The target is a cold-shock protein: MATGTVKWFNATKGFGFIQPDAGGADVFVHISAVERAGLRSLADGQKVSYEVEQDRRTGKSSAGNLQAI

The starting binder is an antibody Fv: VH: QVQLQESGPGLVKPSETLSLTCSVSGGSVRDHSATWIRQPPGKGLEWVGYIFNKRRKNYNPSLKSRITISVAPSKNHFSLELTSMTAADTAVYYCARANYEDESGSYYWGQGTLVTVSS VL: DIVMTQSPVSLPVTPGEPASISCNSSQSLLHSGGVNDLDWYLQKPGQSPKLMIYLASNRDFGVPDRFSGSGSGTDFTLKISRVEAEDVGVYYCMQDKQGTMTFGPGTRVDIK

Folding the sequences together gives this model.
């Protein structure tokens, strides 16, 4: 489990990025993960906890198991 | 290899309703933003609206009362209905779907379909 | 509602020379995280629009490095360092920050 701050989220495009508290590369977050967490959207600067997941087909990482904190 | 194709009538009479369908292949409409944009001949691009998973949608305020956008995930389609058509609605209509695998915020665009409003 | 403007309306260029296109938004497109939610599209004759620059300054895949984007907040610029014949078309800036999608009116680039 990791924590971070929403750097940018665009609900029209359906994705954004989380800046990890631990540092490193920004973490991609898709709106489907936001909706699975029961959230309507993410706001710039919002604090979240998440797990880094890998898409086995593409190899790209994304945030899952999102929670507002 | 996601491909989008618009289909529907090329000619609509004034006051009637336009219905267009966008077919998505090589990818899914489910869990992606599905968008309509139009372009009157010789003019610029105008956003019509979008829908995401039947629940999240927004429409161009200047057209809002006349627009219905819907999605049929089981058929991998999404659609546009635009009521009370006038000559001002003559345009090429594009469908587009967001690409979540791409960090650019890109869209896959259809080739566009011309809709003419004429008696 | 965010109003987008562009200048010039038409830009005739000599091949090999630079070109510069301006875009202005009525409201800031800058997110608190430092990202500008402004994209540039090129529509070549007879084609659907194609993304060229995203988030103000990033080239899309396959876009030649003669294209560059800059600016922040409300003022943005697309530059072509050396215009080629294949660069002809209409360039649009676009924003979708506020849950609506708004295009600029377009800048027509032609070879003179």
């Amino acid at each position: 489990m990791a924590t971070g701050t929403v750097k940018w989220f665009n609900a029209t495009k359906g994705f954004g990025f989380i800046q990890p508290d631990a540092g490193g590369a920004d973490v991609f977050v898709h709106i489907s993960a936001v909706e699975r967490a029961g959230l309507r959207s993410l706001a710039d600067g919002q604090k979240v906890s998440y797990e880094v997941e890998q898409d086995r087909r593409t190899g790209k990482s994304s945030a899952g198991n999102l929670q507002a904190i | 290899q996601v491909q989008l194709q618009e289909s529907g009538p090329g000619l609509v009479k004034p006051s009637e309703t336009l219905s267009l369908t966008c077919s998505v292949s090589g990818g899914s409409v489910r869990d992606h933003s599905a968008t309509w944009i139009r372009q009157p001949p010789g003019k610029g691009l105008e956003w019509v609206g979008y829908i995401f998973n039947k629940r999240r949608k927004n429409y161009n305020p200047s057209l809002k009362s006349r627009i219905t956008i819907s999605v049929a995930p089981s058929k991998n389609h999404f659609s546009l209905e635009l009521t009370s058509m006038t000559a001002a609605d003559t345009a090429v209509y594009y469908c587009a779907r967001a690409n979540y695998e791409d960090e650019s915020g890109s869209y896959y665009w259809g080739q566009g379909t011309l809709v003419t409003v004429s008696s | 509602d965010i109003v987008m403007t562009q200048s010039p309306v038409s830009l005739p260029v000599t091949p090999g020379e630079p070109a510069s296109i301006s875009c202005n938004s009525s409201q800031s497109l800058l997110h608190s995280g430092g990202v500008n939610d402004l994209d540039w599209y090129l529509q070549k004759p007879g084609q659907s629009p194609k993304l060229m620059i995203y988030l103000a300054s990033n080239r899309d895949f396959g876009v030649p490095d003669r294209f560059s984007g800059s600016g922040s907040g409300t003022d943005f610029t697309l530059k072509i360092s050396r215009v080629e014949a294949e660069d002809v078309g209409v360039y649009y800036c676009m924003q979708d920050k506020q849950g609506t999608m708004t295009f600029g009116p377009g800048t027509r680039v032609d070879i003179k």

Binder residues carry H: or L: for the heavy or light chain and are numbered sequentially along each; target residues have no prefix. The site spans an aromatic strand surface (W8, F15, F17, F28, H30), a loop bearing T12 and K13, and a helical patch around I31 and E35. The light chain sits by W8 and D44, CDR-H2 meets the helix, CDR-H3 lies over the strands, and both chains reach the loop. Structures and effects alike come from prediction, not measurement.

Trial 1, H:G105→S + L:D39→S, is predicted to bind worse. In the incumbent, the best design so far, L:D39 of CDR-L1 forms a salt bridge with K13, while H:G105 of CDR-H3 only grazes K13 and F15. Losing the charge is a plausible cause, but the variant cannot be placed reliably, and either edit could be responsible.

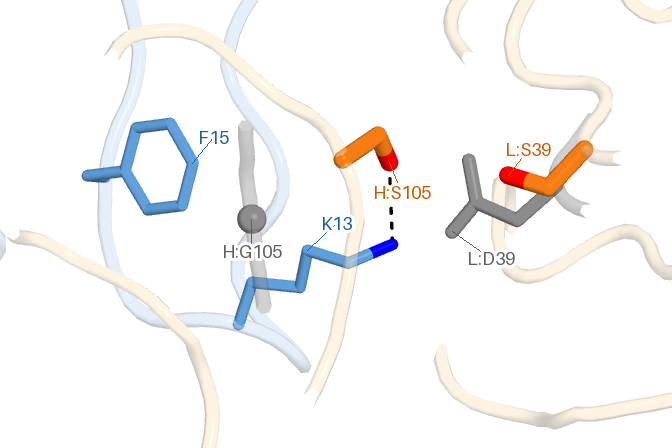
H:G105→S + L:D39→S near K13 and F15, with old side chains gray, new ones orange and target residues blue. Only one of the repeated predictions is pictured each time, with dashes for its possible hydrogen bonds; a bond that most other predictions lack is treated as absent in the text.

Trial 2, H:A98→L + L:L55→F, leaves predicted binding about the same. Both larger side chains turn glancing contacts into packing, the leucine against K13 and F15 and the phenylalanine against W8. H:N53 gains a hydrogen bond to E35, but L:D37 loses its salt bridge to K13. These changes may cancel, and neither edit is kept.

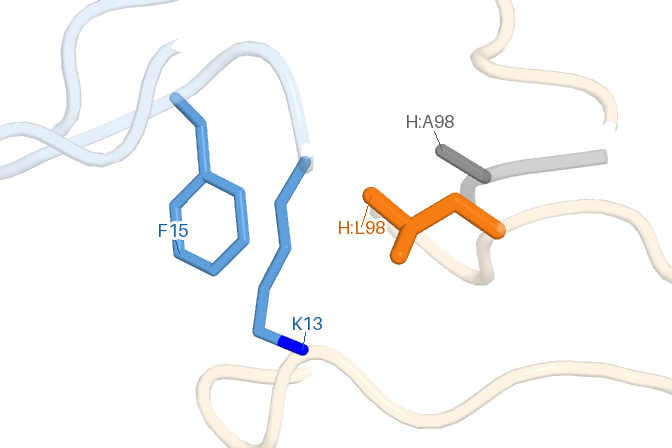
H:A98→L beside K13 and F15.

Trial 3, H:F52→D, is computed to be unfavorable. The CDR-H2 phenylalanine rests against H30 and I31, where a short, charged aspartate is probably a poor substitute. The variant gives no dependable complex in which to check this.

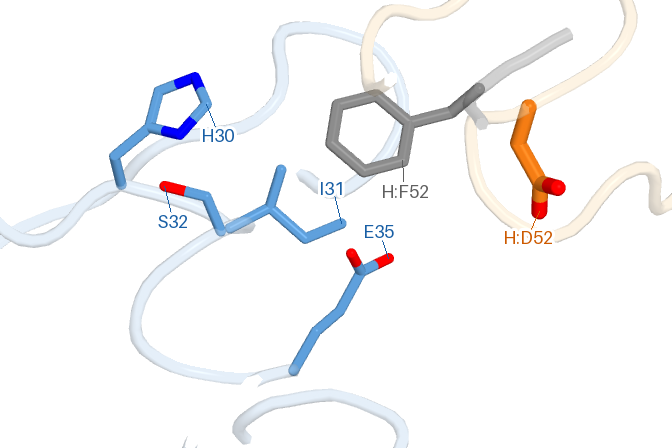
H:F52→D with H30, I31, S32 and E35.

In trial 4, H:G105→Q + L:G33→D, the predicted effect is negative. Both glycines lie at the fringe of contact, H:G105 by K13 and F15 and L:G33 by K7. Side chains might crowd these spots or reshape the loops, but the variant's placement is too uncertain to say.

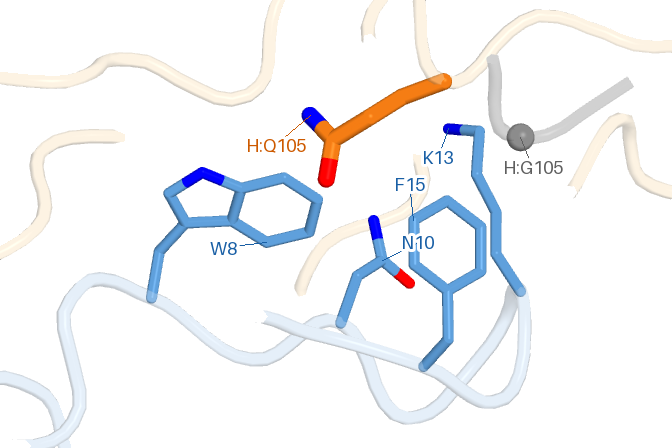
H:G105→Q with W8, N10, K13 and F15.

Trial 5, H:S33→I, is predicted to bind much more tightly and becomes the incumbent. This CDR-H1 position trades a hydrogen bond to the T12 backbone for packing against G14, and H:F52 gains contact with S32. Glycine leaves room for a branched hydrophobic neighbor, and filling it apparently outweighs several losses, including the L:D37 bridge to K13 and the contact of H:Y100 with F28.

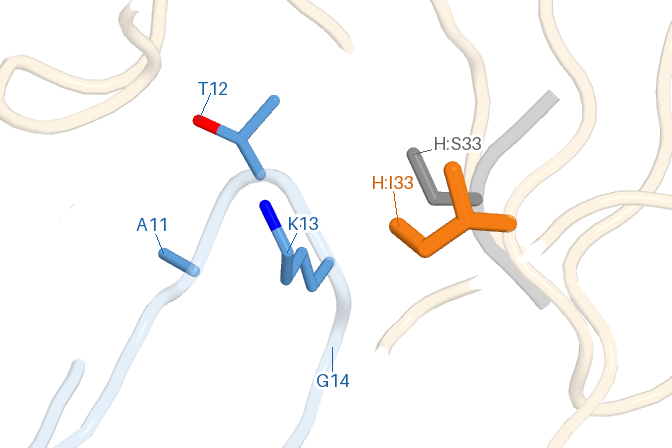
H:S33→I beside A11, T12, K13 and G14.

Trial 6, H:F52→R + H:S104→N, has a strongly negative predicted effect. Arginine forms a salt bridge with E35 and still meets I31, but gives up the ring's contacts with H30 and S32. H:104 is marginal to the interface before and after, so the lost ring is the likelier cause, though the pair leaves that open.

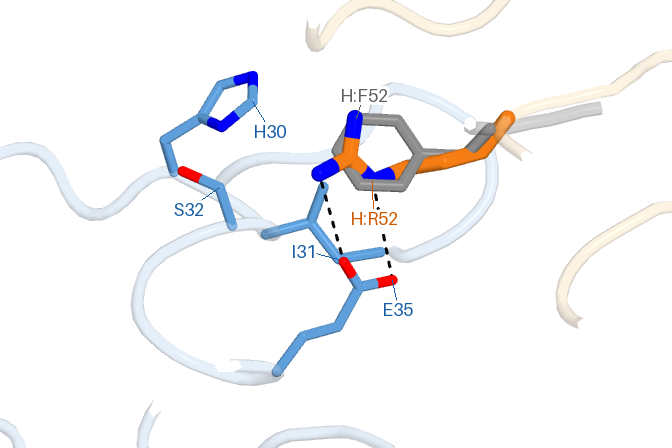
H:F52→R with H30, I31, S32 and E35.

Trial 7, H:Y50→N + H:E101→Q, is computed to be roughly neutral. Asparagine gives up most of the tyrosine's contact with T12. The glutamine keeps a hydrogen bond from its main chain to K60, adds one to the R57 backbone and leans on T58. A gain in CDR-H3 may offset a loss in CDR-H2, and the incumbent stays.

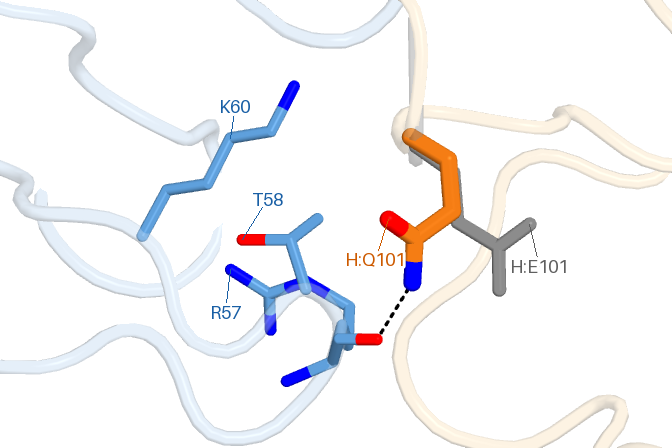
H:E101→Q near R57, T58 and K60.

Trial 8, L:S32→G, makes little predicted difference and is not kept. The serine hydrogen-bonds to D44 through both hydroxyl and backbone. Glycine preserves the backbone bond, suggesting that the hydroxyl is dispensable.

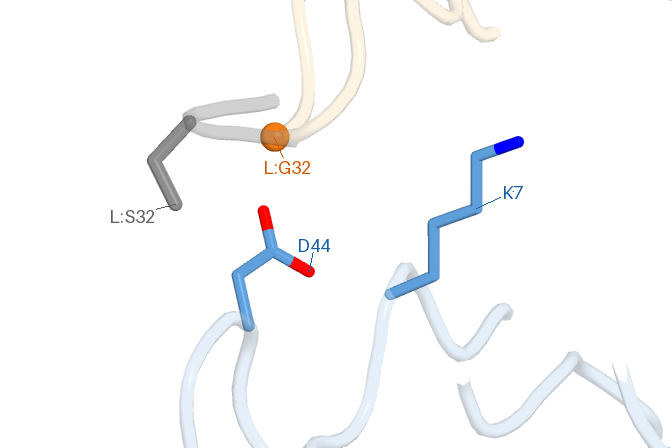
L:S32→G near K7 and D44.

Trial 9, L:D39→Y, is predicted to bind far more weakly. Tyrosine lies against K13 and hydrogen-bonds to it, but the salt bridge is gone, and new hydrogen bonds elsewhere do not compensate. Consistent with trial 1, the lysine seems to need a compact negative partner here.

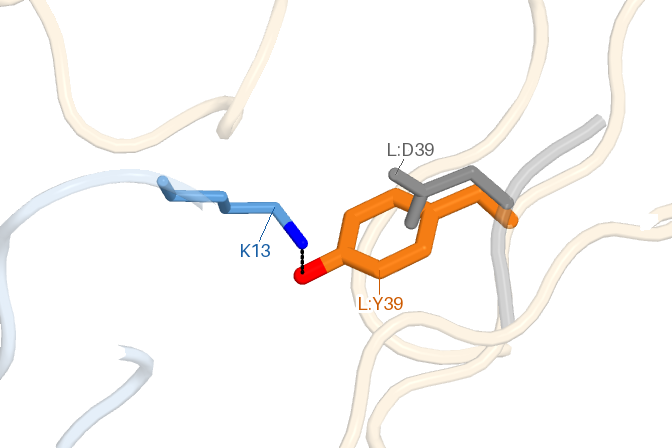
L:D39→Y beside K13.

Trial 10, L:H31→R, is computed to be favorable and is carried forward. Arginine keeps the histidine's packing with W8 and D44, turns the hydrogen bond with D44 into a salt bridge, and reaches the F9 backbone with a hydrogen bond. Its length and charge seem well suited to an aromatic ring beside an acid, even though L:D37 and L:D96 give up some contacts nearby.

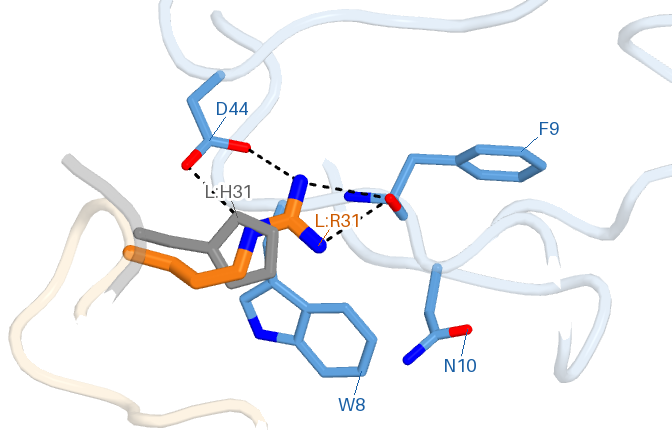
L:H31→R with W8, F9, N10 and D44.

For trial 11, L:R31→Y + L:T100→A, the predicted effect is negative. Tyrosine still covers W8 and D44 and finds a hydrogen bond to N10, but loses both the salt bridge and the F9 bond. L:100 only brushes T12 either way, which points toward the missing arginine without isolating it.

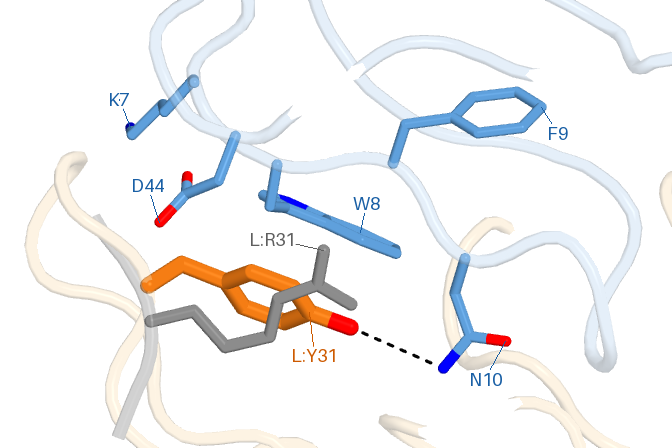
L:R31→Y with K7, W8, F9, N10 and D44.

Trial 12, H:F52→M, is predicted to bind much worse. Where phenylalanine spans H30, I31, S32 and E35, methionine holds only I31, and H:I33 loses its packing with T12 and G14. Hydrophobicity alone appears insufficient: the flat ring probably both covers the helix and helps seat the isoleucine.

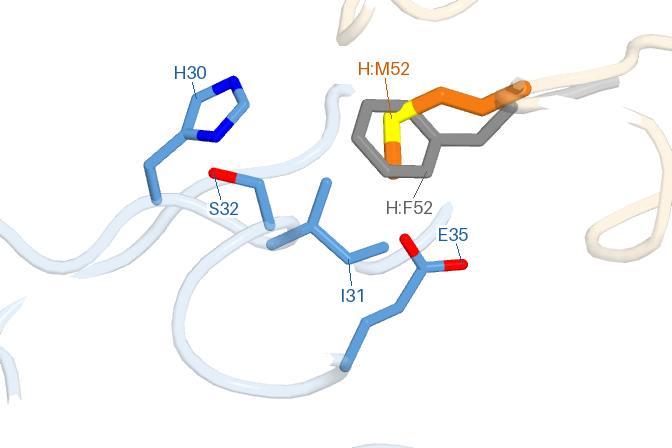
H:F52→M with H30, I31, S32 and E35.

Trial 13, H:D31→Y + H:Y100→L, is computed to be unfavorable. Leucine retains contact with H30 but loses G14, F15 and the tyrosine's hydrogen bond to the K13 backbone. H:31 also loses its backbone hydrogen bond to H30, so either edit could carry the cost.

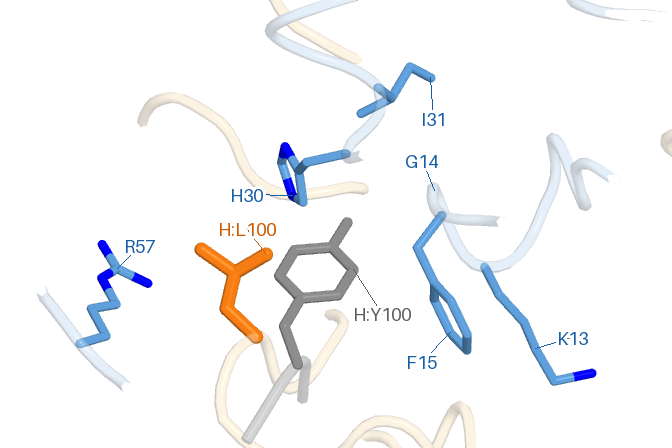
H:Y100→L among K13, G14, F15 and H30.

Trial 14, H:A34→S + L:G99→D, is predicted to bind more weakly. H:34 has no consistent target contact in either form. In CDR-L3, L:D99 gains a backbone hydrogen bond to T12, but H:I33 and H:Y50 both lose their packing against that threonine, which may be a poor exchange.

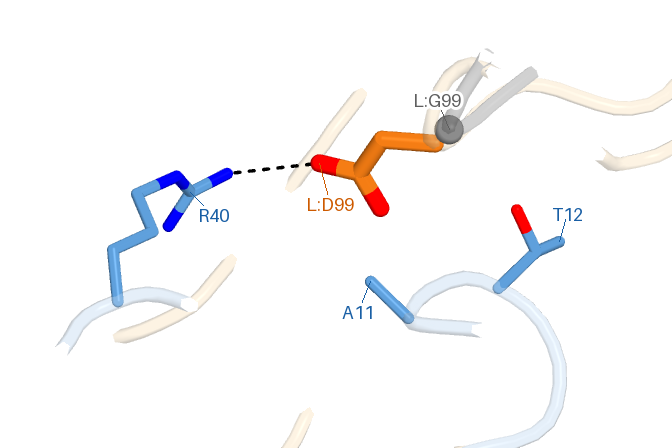
L:G99→D near A11, T12 and R40.

In trial 15, H:R56→F + H:E103→Y, the predicted effect is positive, and both edits enter the incumbent. H:56 gives up a salt bridge to E35 and hydrogen bonds to the L39 and R40 backbone, and now lies across I31, V34, E35 and R40. H:103 loses its salt bridge to K60 but sets a ring against F17 and F28. Aromatic packing seems to repay the lost charge pairs, though neither edit can be credited alone.

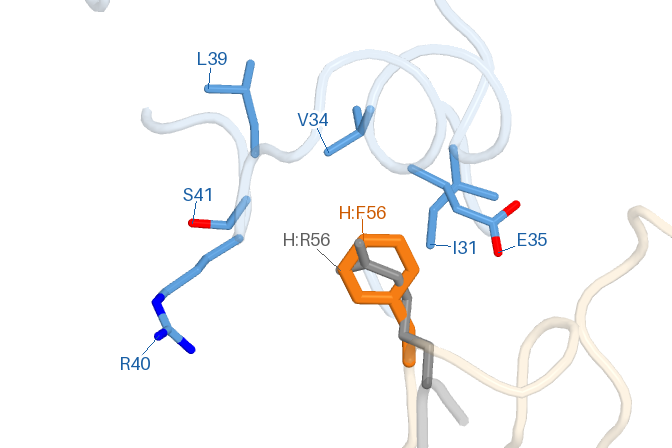
H:R56→F with I31, V34, E35, L39 and R40.

Trial 16, H:D31→G + H:Y100→G, is computed to be strongly unfavorable. Removing H:D31 should relieve its proximity to the like-charged E35, but removing H:Y100 takes away the ring that meets F15, H30 and the K13 backbone. The glycines may also loosen their loops. With no trustworthy model of this complex, these remain inferences.

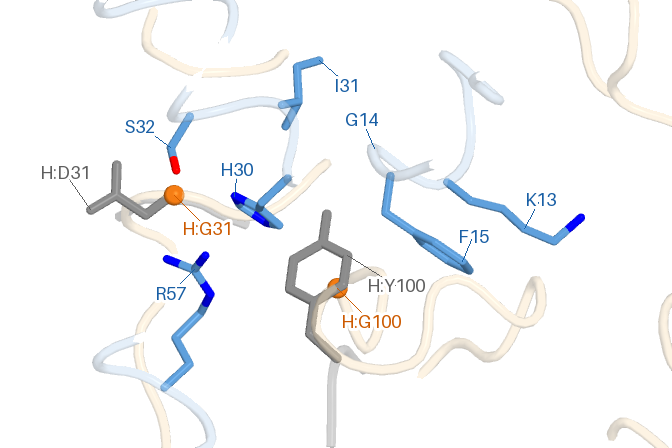
H:D31→G + H:Y100→G laid onto the earlier design's pose, near K13, G14, F15 and H30.

Trial 17, H:H32→W, is predicted to bind far worse. Neither residue makes a lasting target contact, so direct contacts do not explain the result. The bulky indole may rearrange CDR-H1: H:D31 now pairs with R57, and H:I33 loses T12 while picking up K13.

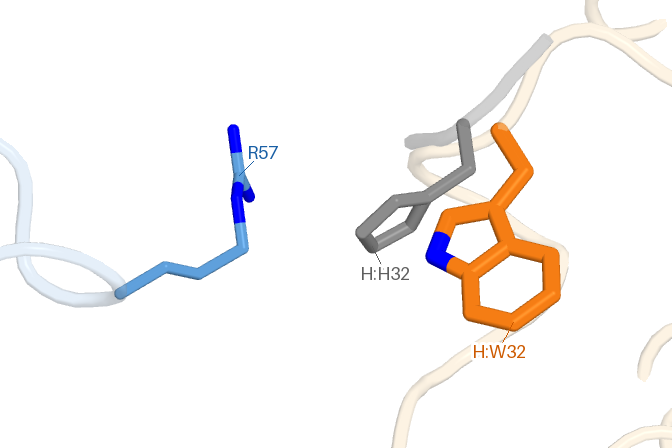
H:H32→W with R57.

The best design overall comes from trial 15. It carries H:S33→I + H:R56→F + H:E103→Y + L:H31→R, has a confidently modelled interface, and is predicted to bind far better than the start.

Its sequence is: VH: QVQLQESGPGLVKPSETLSLTCSVSGGSVRDHIATWIRQPPGKGLEWVGYIFNKRFKNYNPSLKSRITISVAPSKNHFSLELTSMTAADTAVYYCARANYEDYSGSYYWGQGTLVTVSS VL: DIVMTQSPVSLPVTPGEPASISCNSSQSLLRSGGVNDLDWYLQKPGQSPKLMIYLASNRDFGVPDRFSGSGSGTDFTLKISRVEAEDVGVYYCMQDKQGTMTFGPGTRVDIK

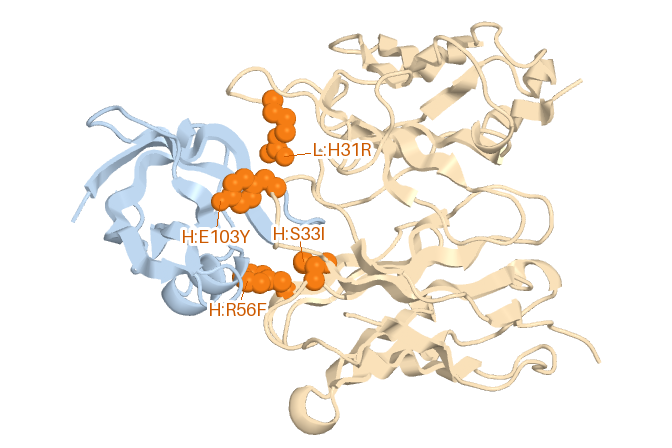
The whole final complex, with the target pale blue, the binder pale orange and side chains that differ from the start as orange spheres.

The predictions favor a binder that covers this target with hydrophobic and aromatic heavy-chain residues and pairs its charges from the light chain. On the heavy side, that means isoleucine at H:33 against T12 and G14, and phenylalanine at H:52 across H30 and the helix. Paired edits also support tyrosine at H:100 by F15 and H30, and rings at H:56 and H:103 over the helix and the F17 and F28 patch, respectively. On the light side, the preference is for arginine at L:31, meeting W8 and D44, and aspartate at L:39, which shares K13 with L:D96. The L:S32 hydroxyl and the L:D37 bridge to K13 appear expendable.

The predictions argue against replacing the H:52 ring with a charged or flexible side chain, neutralizing L:39, or putting tryptophan at H:32. Less certainly, they disfavor shrinking H:100, adding a side chain at H:105, and disturbing the packing around T12 for the sake of an extra hydrogen bond.